# A nanobody against a phage terminase small subunit

The target is the P27 family phage terminase small subunit from Ruthenibacterium lactatiformans, or possibly one domain of it. Its site is a helical surface that mixes charged, aromatic and aliphatic side chains.

Target sequence: MASVREIKADLETQLKAKGADTPTFKAMLDDYMFFYQQMKKAQADVRKNGLMVDAVSAAGKKYKKQNDCAKLAVLYNQRMLDILKQMGLTTERVQTPDDDGNL

Starting nanobody sequence: EVQLQESGGGLVQAGGSLRLSCAASGRTSSIFIMGWFRQAPGKEREFVAEIMRSGATTYYADSVKGRFTISRDNAKNTVYLQMNSLKPEDTAVYYCAAIQPGALRYEYWGQGTQVTVSS

Here is the predicted structure of the unmutated complex.
């Protein structure tokens, strides 16, 4: 899995290539990386605690509910994609495992 | 623990401009995203604009794109909404709101400021 530093460096390179490594776009990149870190924290919670977690109703009965971190991970991913669009960047040119850019 | 106070509302002619301010106080270092919402009489509250922590990343409702600009002055803990080319349809109470990390929705709300656009 790519590190935070590797992802940031890749996006910085894309900004430089299009002549857009301005303070404004660098600030947008910082917002992107913040959401990425929050998303990874939410995903880690889901791996540890599962998609359904214990809860107690108002009547005191135990039940299962959806882990909020699953919803947070989706929300943060959507925010990251929106920021990429604002920066004019994309990750859709994917290097495949067979395309010399094995990840 | 975060208090939000709007100001700058008022009466303006169609085609005019207003600038709303939202001053944040309390534990402002925990504020992640700030935004503006509005509610016209008899309608549901609707999203207008939001701005991320850095001040560079913004989002707008389609109905206000190109006319409204959200901005942020972190030194003053204040968010602004510059409203240009105002229309009677923009008449509403405007609310400032904020999100902390880990929240699914806006948790902090101001009391609102009235904006009235006359023809």
């Amino acid at each position: 899995m790519a590190s935070v530093r590797e992802i940031k460096a890749d996006l910085e390179t894309q900004l430089k290539a299009k002549g857009a490594d301005t303070p404004t776009f660098k600030a947008m990149l910082d917002d992107y990386m913040f959401f990425y870190q929050q998303m990874k924290k939410a995903q880690a919670d889901v791996r540890k605690n599962g998609l359904m977690v214990d809860a107690v109703s108002a009547a005191g009965k135990k039940y299962k509910k959806q882990n909020d971190c699953a919803k947070l991970a989706v929300l943060y991913n959507q925010r990251m994609l929106d920021i990429l669009k604002q920066m004019g960047l994309t990750t859709e040119r994917v290097q495949t495992p067979d395309d010399d850019g094995n990840l | 623990e975060v208090q939000l106070q709007e100001s700058g509302g008022g009466l303006v002619q169609a085609g005019g401009s207003l600038r709303l301010s939202c001053a944040a106080s309390g534990r402002t270092s925990s504020i992640f995203i700030m935004g503006w919402f509005r509610q016209a009489p008899g309608k549901e509250r609707e999203f207008v604009a939001e701005i991320m922590r850095s001040g560079a990343t913004t989002y707008y409702a389609d109905s206000v794109k190109g006319r409204f600009t959200i901005s942020r002055d972190n030194a003053k803990n204040t968010v602004y909404l510059q409203m240009n080319s105002l229309k009677p349809e923009d008449t509403a109470v405007y609310y400032c709101a904020a999100i902390q990390p880990g929240a699914l929705r806006y948790e902090y709300w101001g009391q609102g400021t009235q904006v009235t656009v006359s023809s």

Numbering runs sequentially along each chain, without an antibody numbering scheme. All structures and binding effects here come from computation, not experiment. Each candidate is built from the running best and compared with it.

## CDR1 and CDR2 on the helical face

The first candidate is F32R, which is predicted to help binding greatly. In CDR1, Phe32 lies against the target's Phe34 and Phe35. Arg32 keeps the Phe34 contact, forms a salt bridge with Asp31 and hydrogen bonds to the backbone of Asp30. Arginine probably suits this spot because its long stem can rest on a ring while its charged tip reaches an acid. The binder's CDR3 also gains contact with the target's Gln38. This becomes the running best.

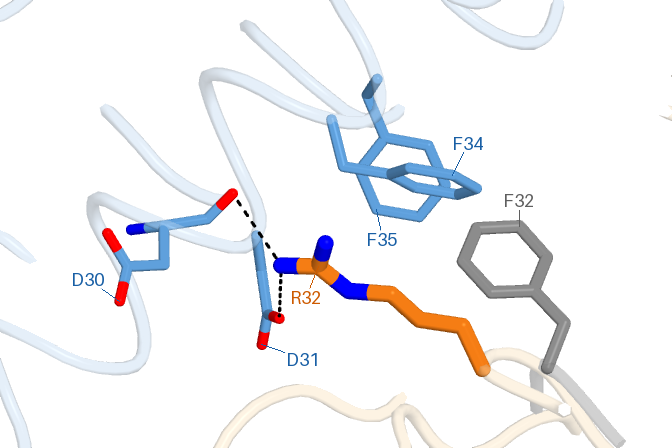
F32R near target Asp30, Asp31, Phe34 and Phe35, with the old side chain gray, the new one orange and target residues blue. Here and below, any dashes link polar atoms that lie close in one sampled model; a bond that most other predictions lack is treated as absent in the text.

Under Y59H+I99V, the modelled interaction is favored. In CDR2, His59 keeps the tyrosine's contacts with target Phe35, Arg79 and Asp82, but not its hydrogen bond to the Arg79 backbone. In CDR3, Ile99 only grazes target Tyr76, and Val99 makes no lasting contact. Arg32 also loses its bond to the Asp30 backbone, so the contacts do not explain the gain. Both mutations are carried forward.

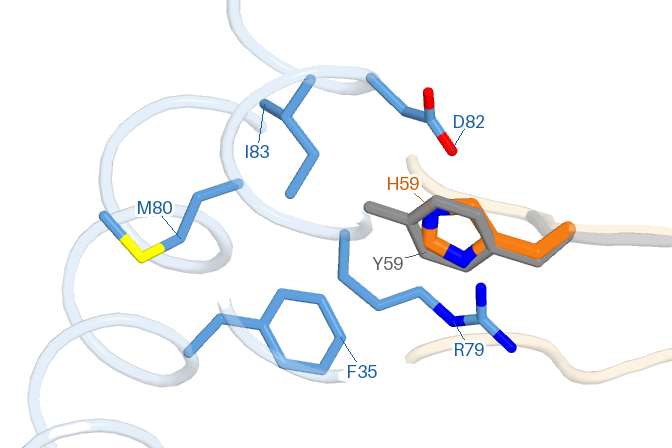
Y59H beside target Phe35, Arg79 and Asp82.

T57I is predicted to be highly unfavorable for binding. Thr57, in CDR2, hydrogen bonds to the target's Asp31 and rests against Ile83. With isoleucine, the complex cannot be modelled reliably. A likely reason is that a larger, wholly nonpolar side chain crowds the carboxylate without offering it a hydroxyl. Threonine stays.

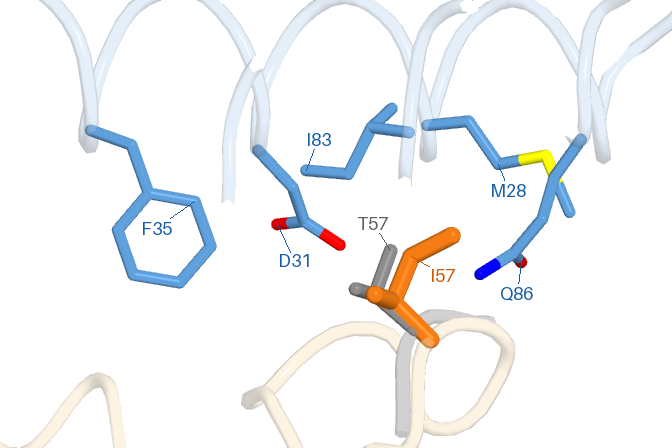
T57I, with the variant laid onto the earlier design's pose, near target Asp31, Phe35 and Ile83.

## The aromatic patch and the CDR3 edge

For M52F+A103Q, predicted binding moves downward. Met52 in CDR2 lies across target Asp31, Phe34 and Phe35, while the backbone of Ala103 in CDR3 hydrogen bonds to Gln38. The variant docks differently: Phe52 meets the target's Val46, Arg47, Asp100 and Leu103, and binder Gln103 merely brushes Gln66 and Val74. Either larger side chain might disturb the original fit, and neither is kept.

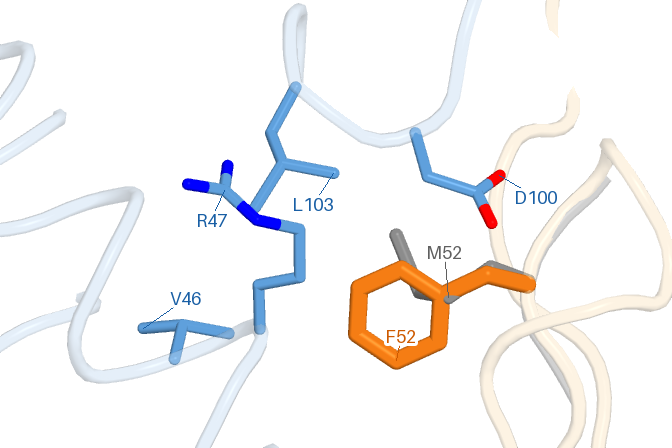
M52F, with the old binder laid onto the new pose, near target Val46, Arg47, Asp100 and Leu103.

With I33L+R105T, computed affinity is similar to that of the running best. Leucine preserves the contacts of CDR1's Ile33 with target Phe34 and Phe35. In CDR3, Thr105 still touches target Leu72 but gives up arginine's salt bridge to Asp68. That bridge may therefore be worth little, unless the leucine compensates for it. The running best is unchanged.

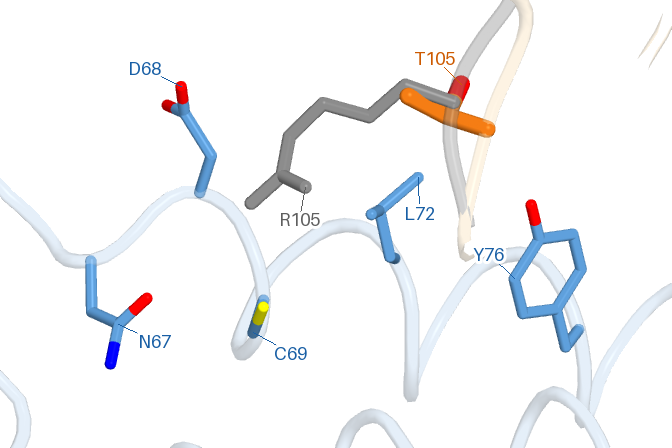
R105T beside target Asp68 and Leu72.

## Around the target's Asp31 and Ala27

The complex bearing R32S+T57S is likely much looser than the running best, and no dependable arrangement emerges. Serine is too short and lacks the charge to replace Arg32's salt bridge to target Asp31. At position 57 it retains a hydroxyl but drops threonine's methyl group. The two effects cannot be separated, and the pair is discarded.

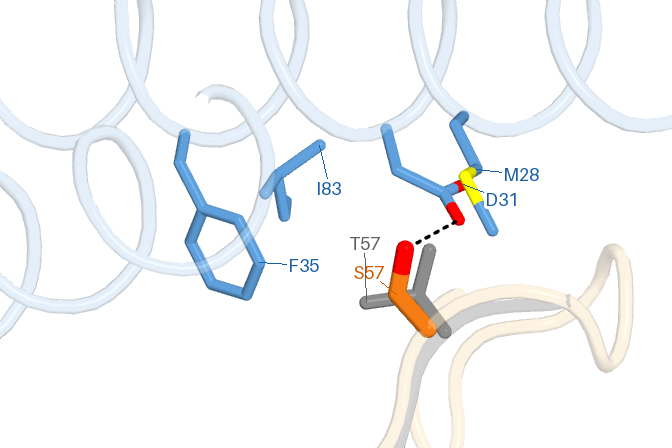
T57S near target Asp31, Phe35 and Ile83.

Next comes A56V+A103G, which is predicted to help binding. Ala56 in CDR2 only skims target Thr24, Ala27, Met28 and Gln86, whereas Val56 settles against Ala27. Gly103 keeps the hydrogen bond to Gln38, which needs only backbone atoms. Elsewhere, Arg32 gains a salt bridge to Asp30, and the binder's Leu104 comes to rest on Tyr76. Better filling in CDR2 or more backbone freedom in CDR3 could be responsible. Both mutations enter the running best.

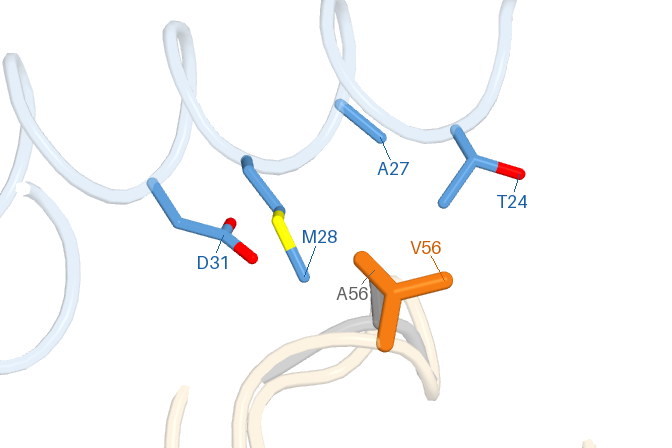
A56V near target Thr24, Ala27 and Met28.

## The Arg79 flank and the groove by Tyr76

Under H59Y+P101D, the predicted interaction is disfavored. His59 now touches target Arg79 and Asp82, and tyrosine restores the Phe35 contact and the bond to the Arg79 backbone. In CDR3, Pro101 has no persistent partner, and Asp101 scarcely reaches Phe34. Meanwhile, Arg32 loses Asp30, Ile33 loses Phe35 and Leu104 loses Tyr76. Local gains can thus accompany losses elsewhere, perhaps here because removing proline relaxes the loop. Neither mutation is kept.

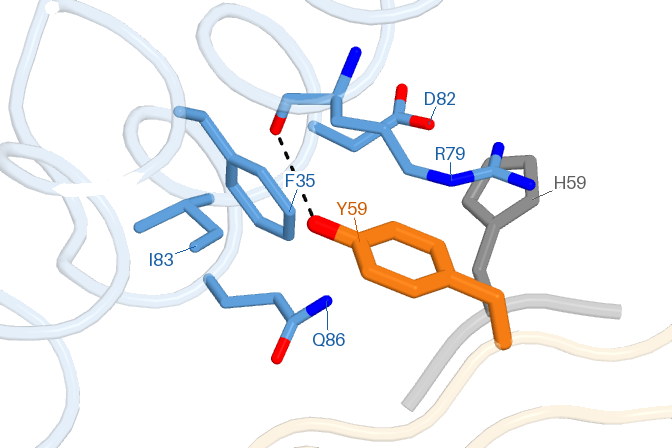
H59Y beside target Phe35, Arg79 and Asp82.

S54Y+L104F is computed to be very unfavorable for binding. Ser54 in CDR2 hydrogen bonds to target Asp31. Leu104 in CDR3 nestles among Gln38, Lys41, Ala42 and Tyr76, and its backbone also bonds to Tyr76. With rings at both positions, the binder finds no convincing placement. Either ring may be too bulky, and both are dropped.

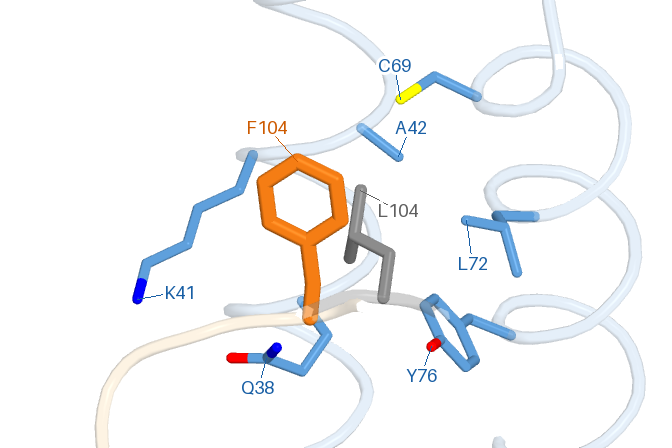
L104F among target Gln38, Lys41, Ala42 and Tyr76.

For T57V+L104F, predicted binding heads steeply downward, again without a trustworthy model. Valine has threonine's shape but cannot hydrogen bond through its side chain to target Asp31, echoing the isoleucine candidate. Phe104 again replaces the leucine beside Tyr76, but it is never tested alone, so its share is unknown. The running best stands.

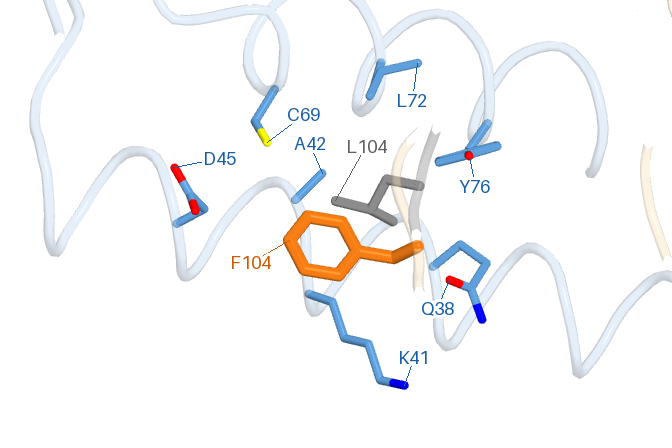
L104F near target Gln38, Lys41, Ala42, Asp45 and Tyr76.

## CDR1 and CDR2 beside the acidic pair

With R32F+V56A, expected affinity is far lower, and the binder's position is uncertain. These reversions remove the charge that pairs with target Asp30 and Asp31 and shrink the side chain on Ala27. The result agrees with the earlier gain from F32R alone, though Ala56 may contribute. Arg32 and Val56 stay.

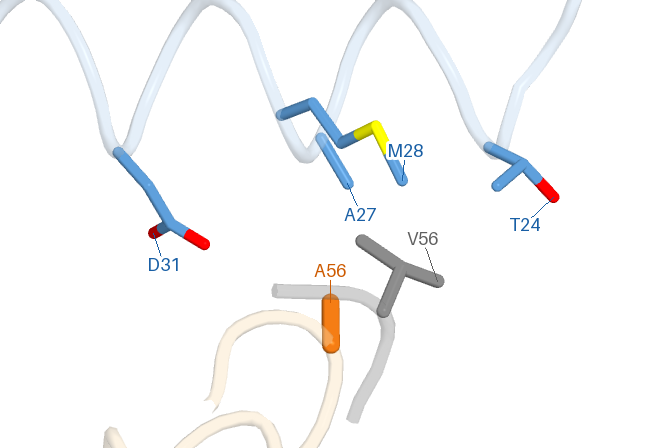
V56A beside target Thr24, Ala27 and Met28.

The complex bearing S54Q is likely looser than the running best. Serine hydrogen bonds to target Asp31, but glutamine finds no stable partner. The backbones of binder Val56 and Thr57 bond to Asp31 instead, and framework Phe47 meets target Arg79. However, Arg32 loses its salt bridges to Asp30 and Asp31, and His59 leaves Asp82. Polarity alone seems insufficient at position 54, where short length probably matters too. Serine is retained.

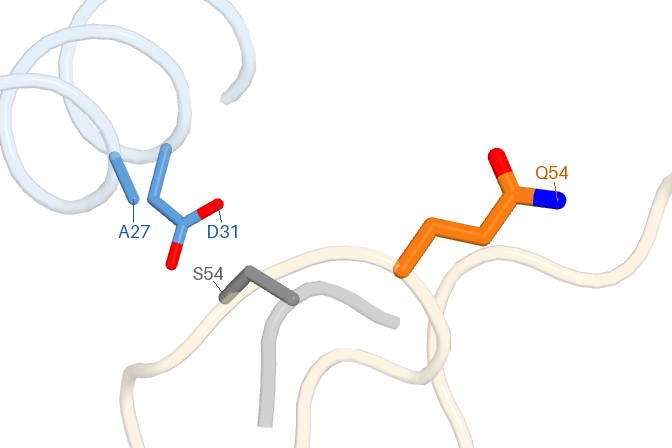
S54Q near target Ala27 and Asp31.

The next candidate, V56Y+V99Y, is predicted to hurt binding. Tyr56 extends valine's contact with target Ala27 to Thr24. Tyr99 leans on and hydrogen bonds to Tyr76, which valine hardly reaches. Yet Leu104 loses Ala42 and Tyr76, and Arg32 loses Asp30. The new rings may displace more useful interactions, and both valines stay.

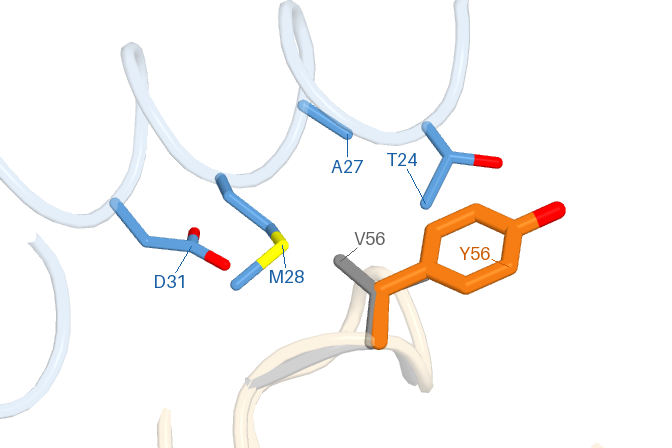
V56Y beside target Thr24, Ala27 and Met28.

## Across the three loops

Under I33P+T57S, the modelled interaction is strongly disfavored. Pro33 touches target Phe34 but loses isoleucine's contact with Phe35, while Ser57 preserves threonine's interactions with Asp31 and Ile83. Val56 also leaves Ala27, Leu104 leaves Tyr76, and the binder's Gly102 loses its backbone bond to Lys41. Proline may distort CDR1, although serine cannot be cleared of a role. The pair is discarded.

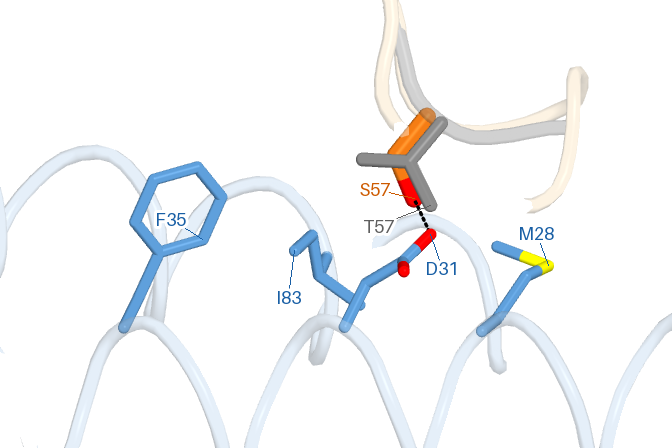
T57S beside target Met28, Asp31 and Ile83.

S54V+V99A is predicted to be deeply unfavorable for binding, and yields no credible docking. Val54 lacks the hydroxyl that bonds to target Asp31, while Ala99 trims a residue that only grazes Tyr76. Position 54 is the likelier cause, though position 99 could support the shape of CDR3. Neither mutation is carried forward.

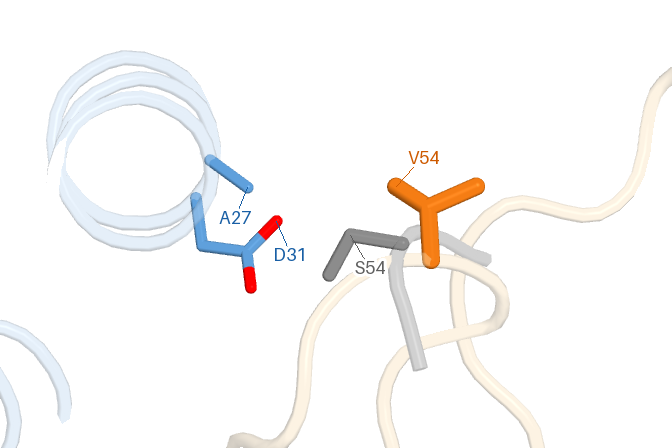
S54V near target Ala27 and Asp31.

For G103D, the computed direction of binding is downward. Asp103 keeps glycine's backbone bond to target Gln38 but adds no partner. The neighboring Gly102 loses Lys41, Leu104 loses Gln38, and Arg32 loses Asp30. The bulk or charge of aspartate may shift the loop, so glycine stays.

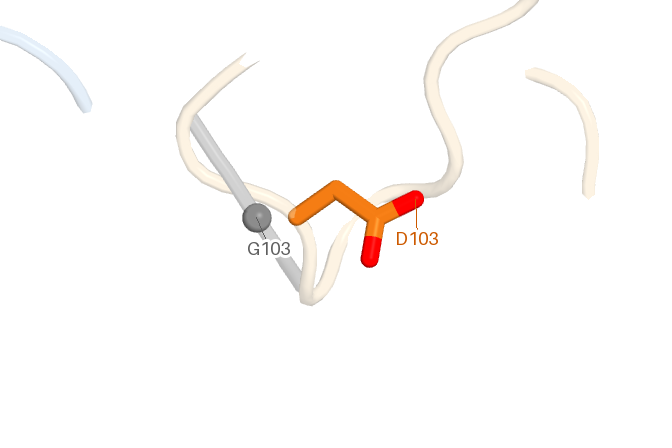
G103D, with no target residue close enough to be drawn.

## What the target wants from a binder

The overall best design carries F32R+A56V+Y59H+I99V+A103G. It is predicted to bind far better than the starting nanobody, with moderate confidence in the modelled interface.

Final sequence: EVQLQESGGGLVQAGGSLRLSCAASGRTSSIRIMGWFRQAPGKEREFVAEIMRSGVTTHYADSVKGRFTISRDNAKNTVYLQMNSLKPEDTAVYYCAAVQPGGLRYEYWGQGTQVTVSS

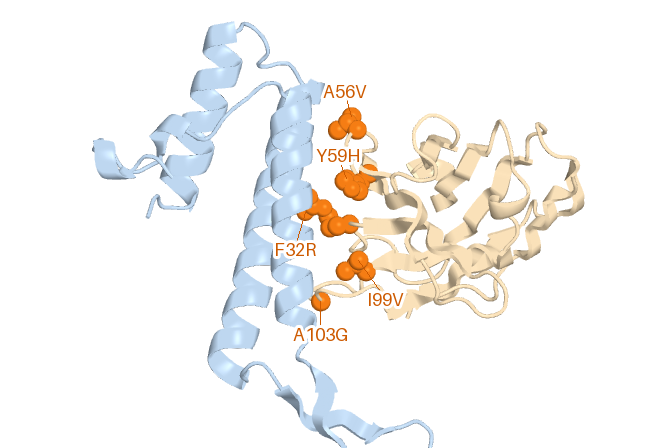
The final complex, with the target pale blue, the binder pale orange and side chains that differ from the start as orange spheres.

The predictions favor surrounding the target's Asp31 with complementary groups: arginine at binder position 32, which also reaches Asp30, and short hydroxyl side chains at 54 and 57, preferably serine and threonine respectively. Next to these, they favor aliphatic cover for target Phe34 and Phe35, from isoleucine or leucine at 33 and the flexible Met52. The binder's Val56 rests on Ala27, and His59 lies against Arg79, though neither is tested alone. Binder Glu50 forms a salt bridge to Arg79 but is never varied.

In CDR3, the predictions favor a small residue at 103, with the loop backbone bonding to target Gln38 and Lys41 and Leu104 seated beside Tyr76. The charge at 105 appears dispensable. They argue against removing Arg32, lengthening position 54 or putting a nonpolar side chain at 57. More tentatively, because these changes come in pairs, they discourage proline at 33 and aromatic rings at 52, 54, 56, 99 or 104.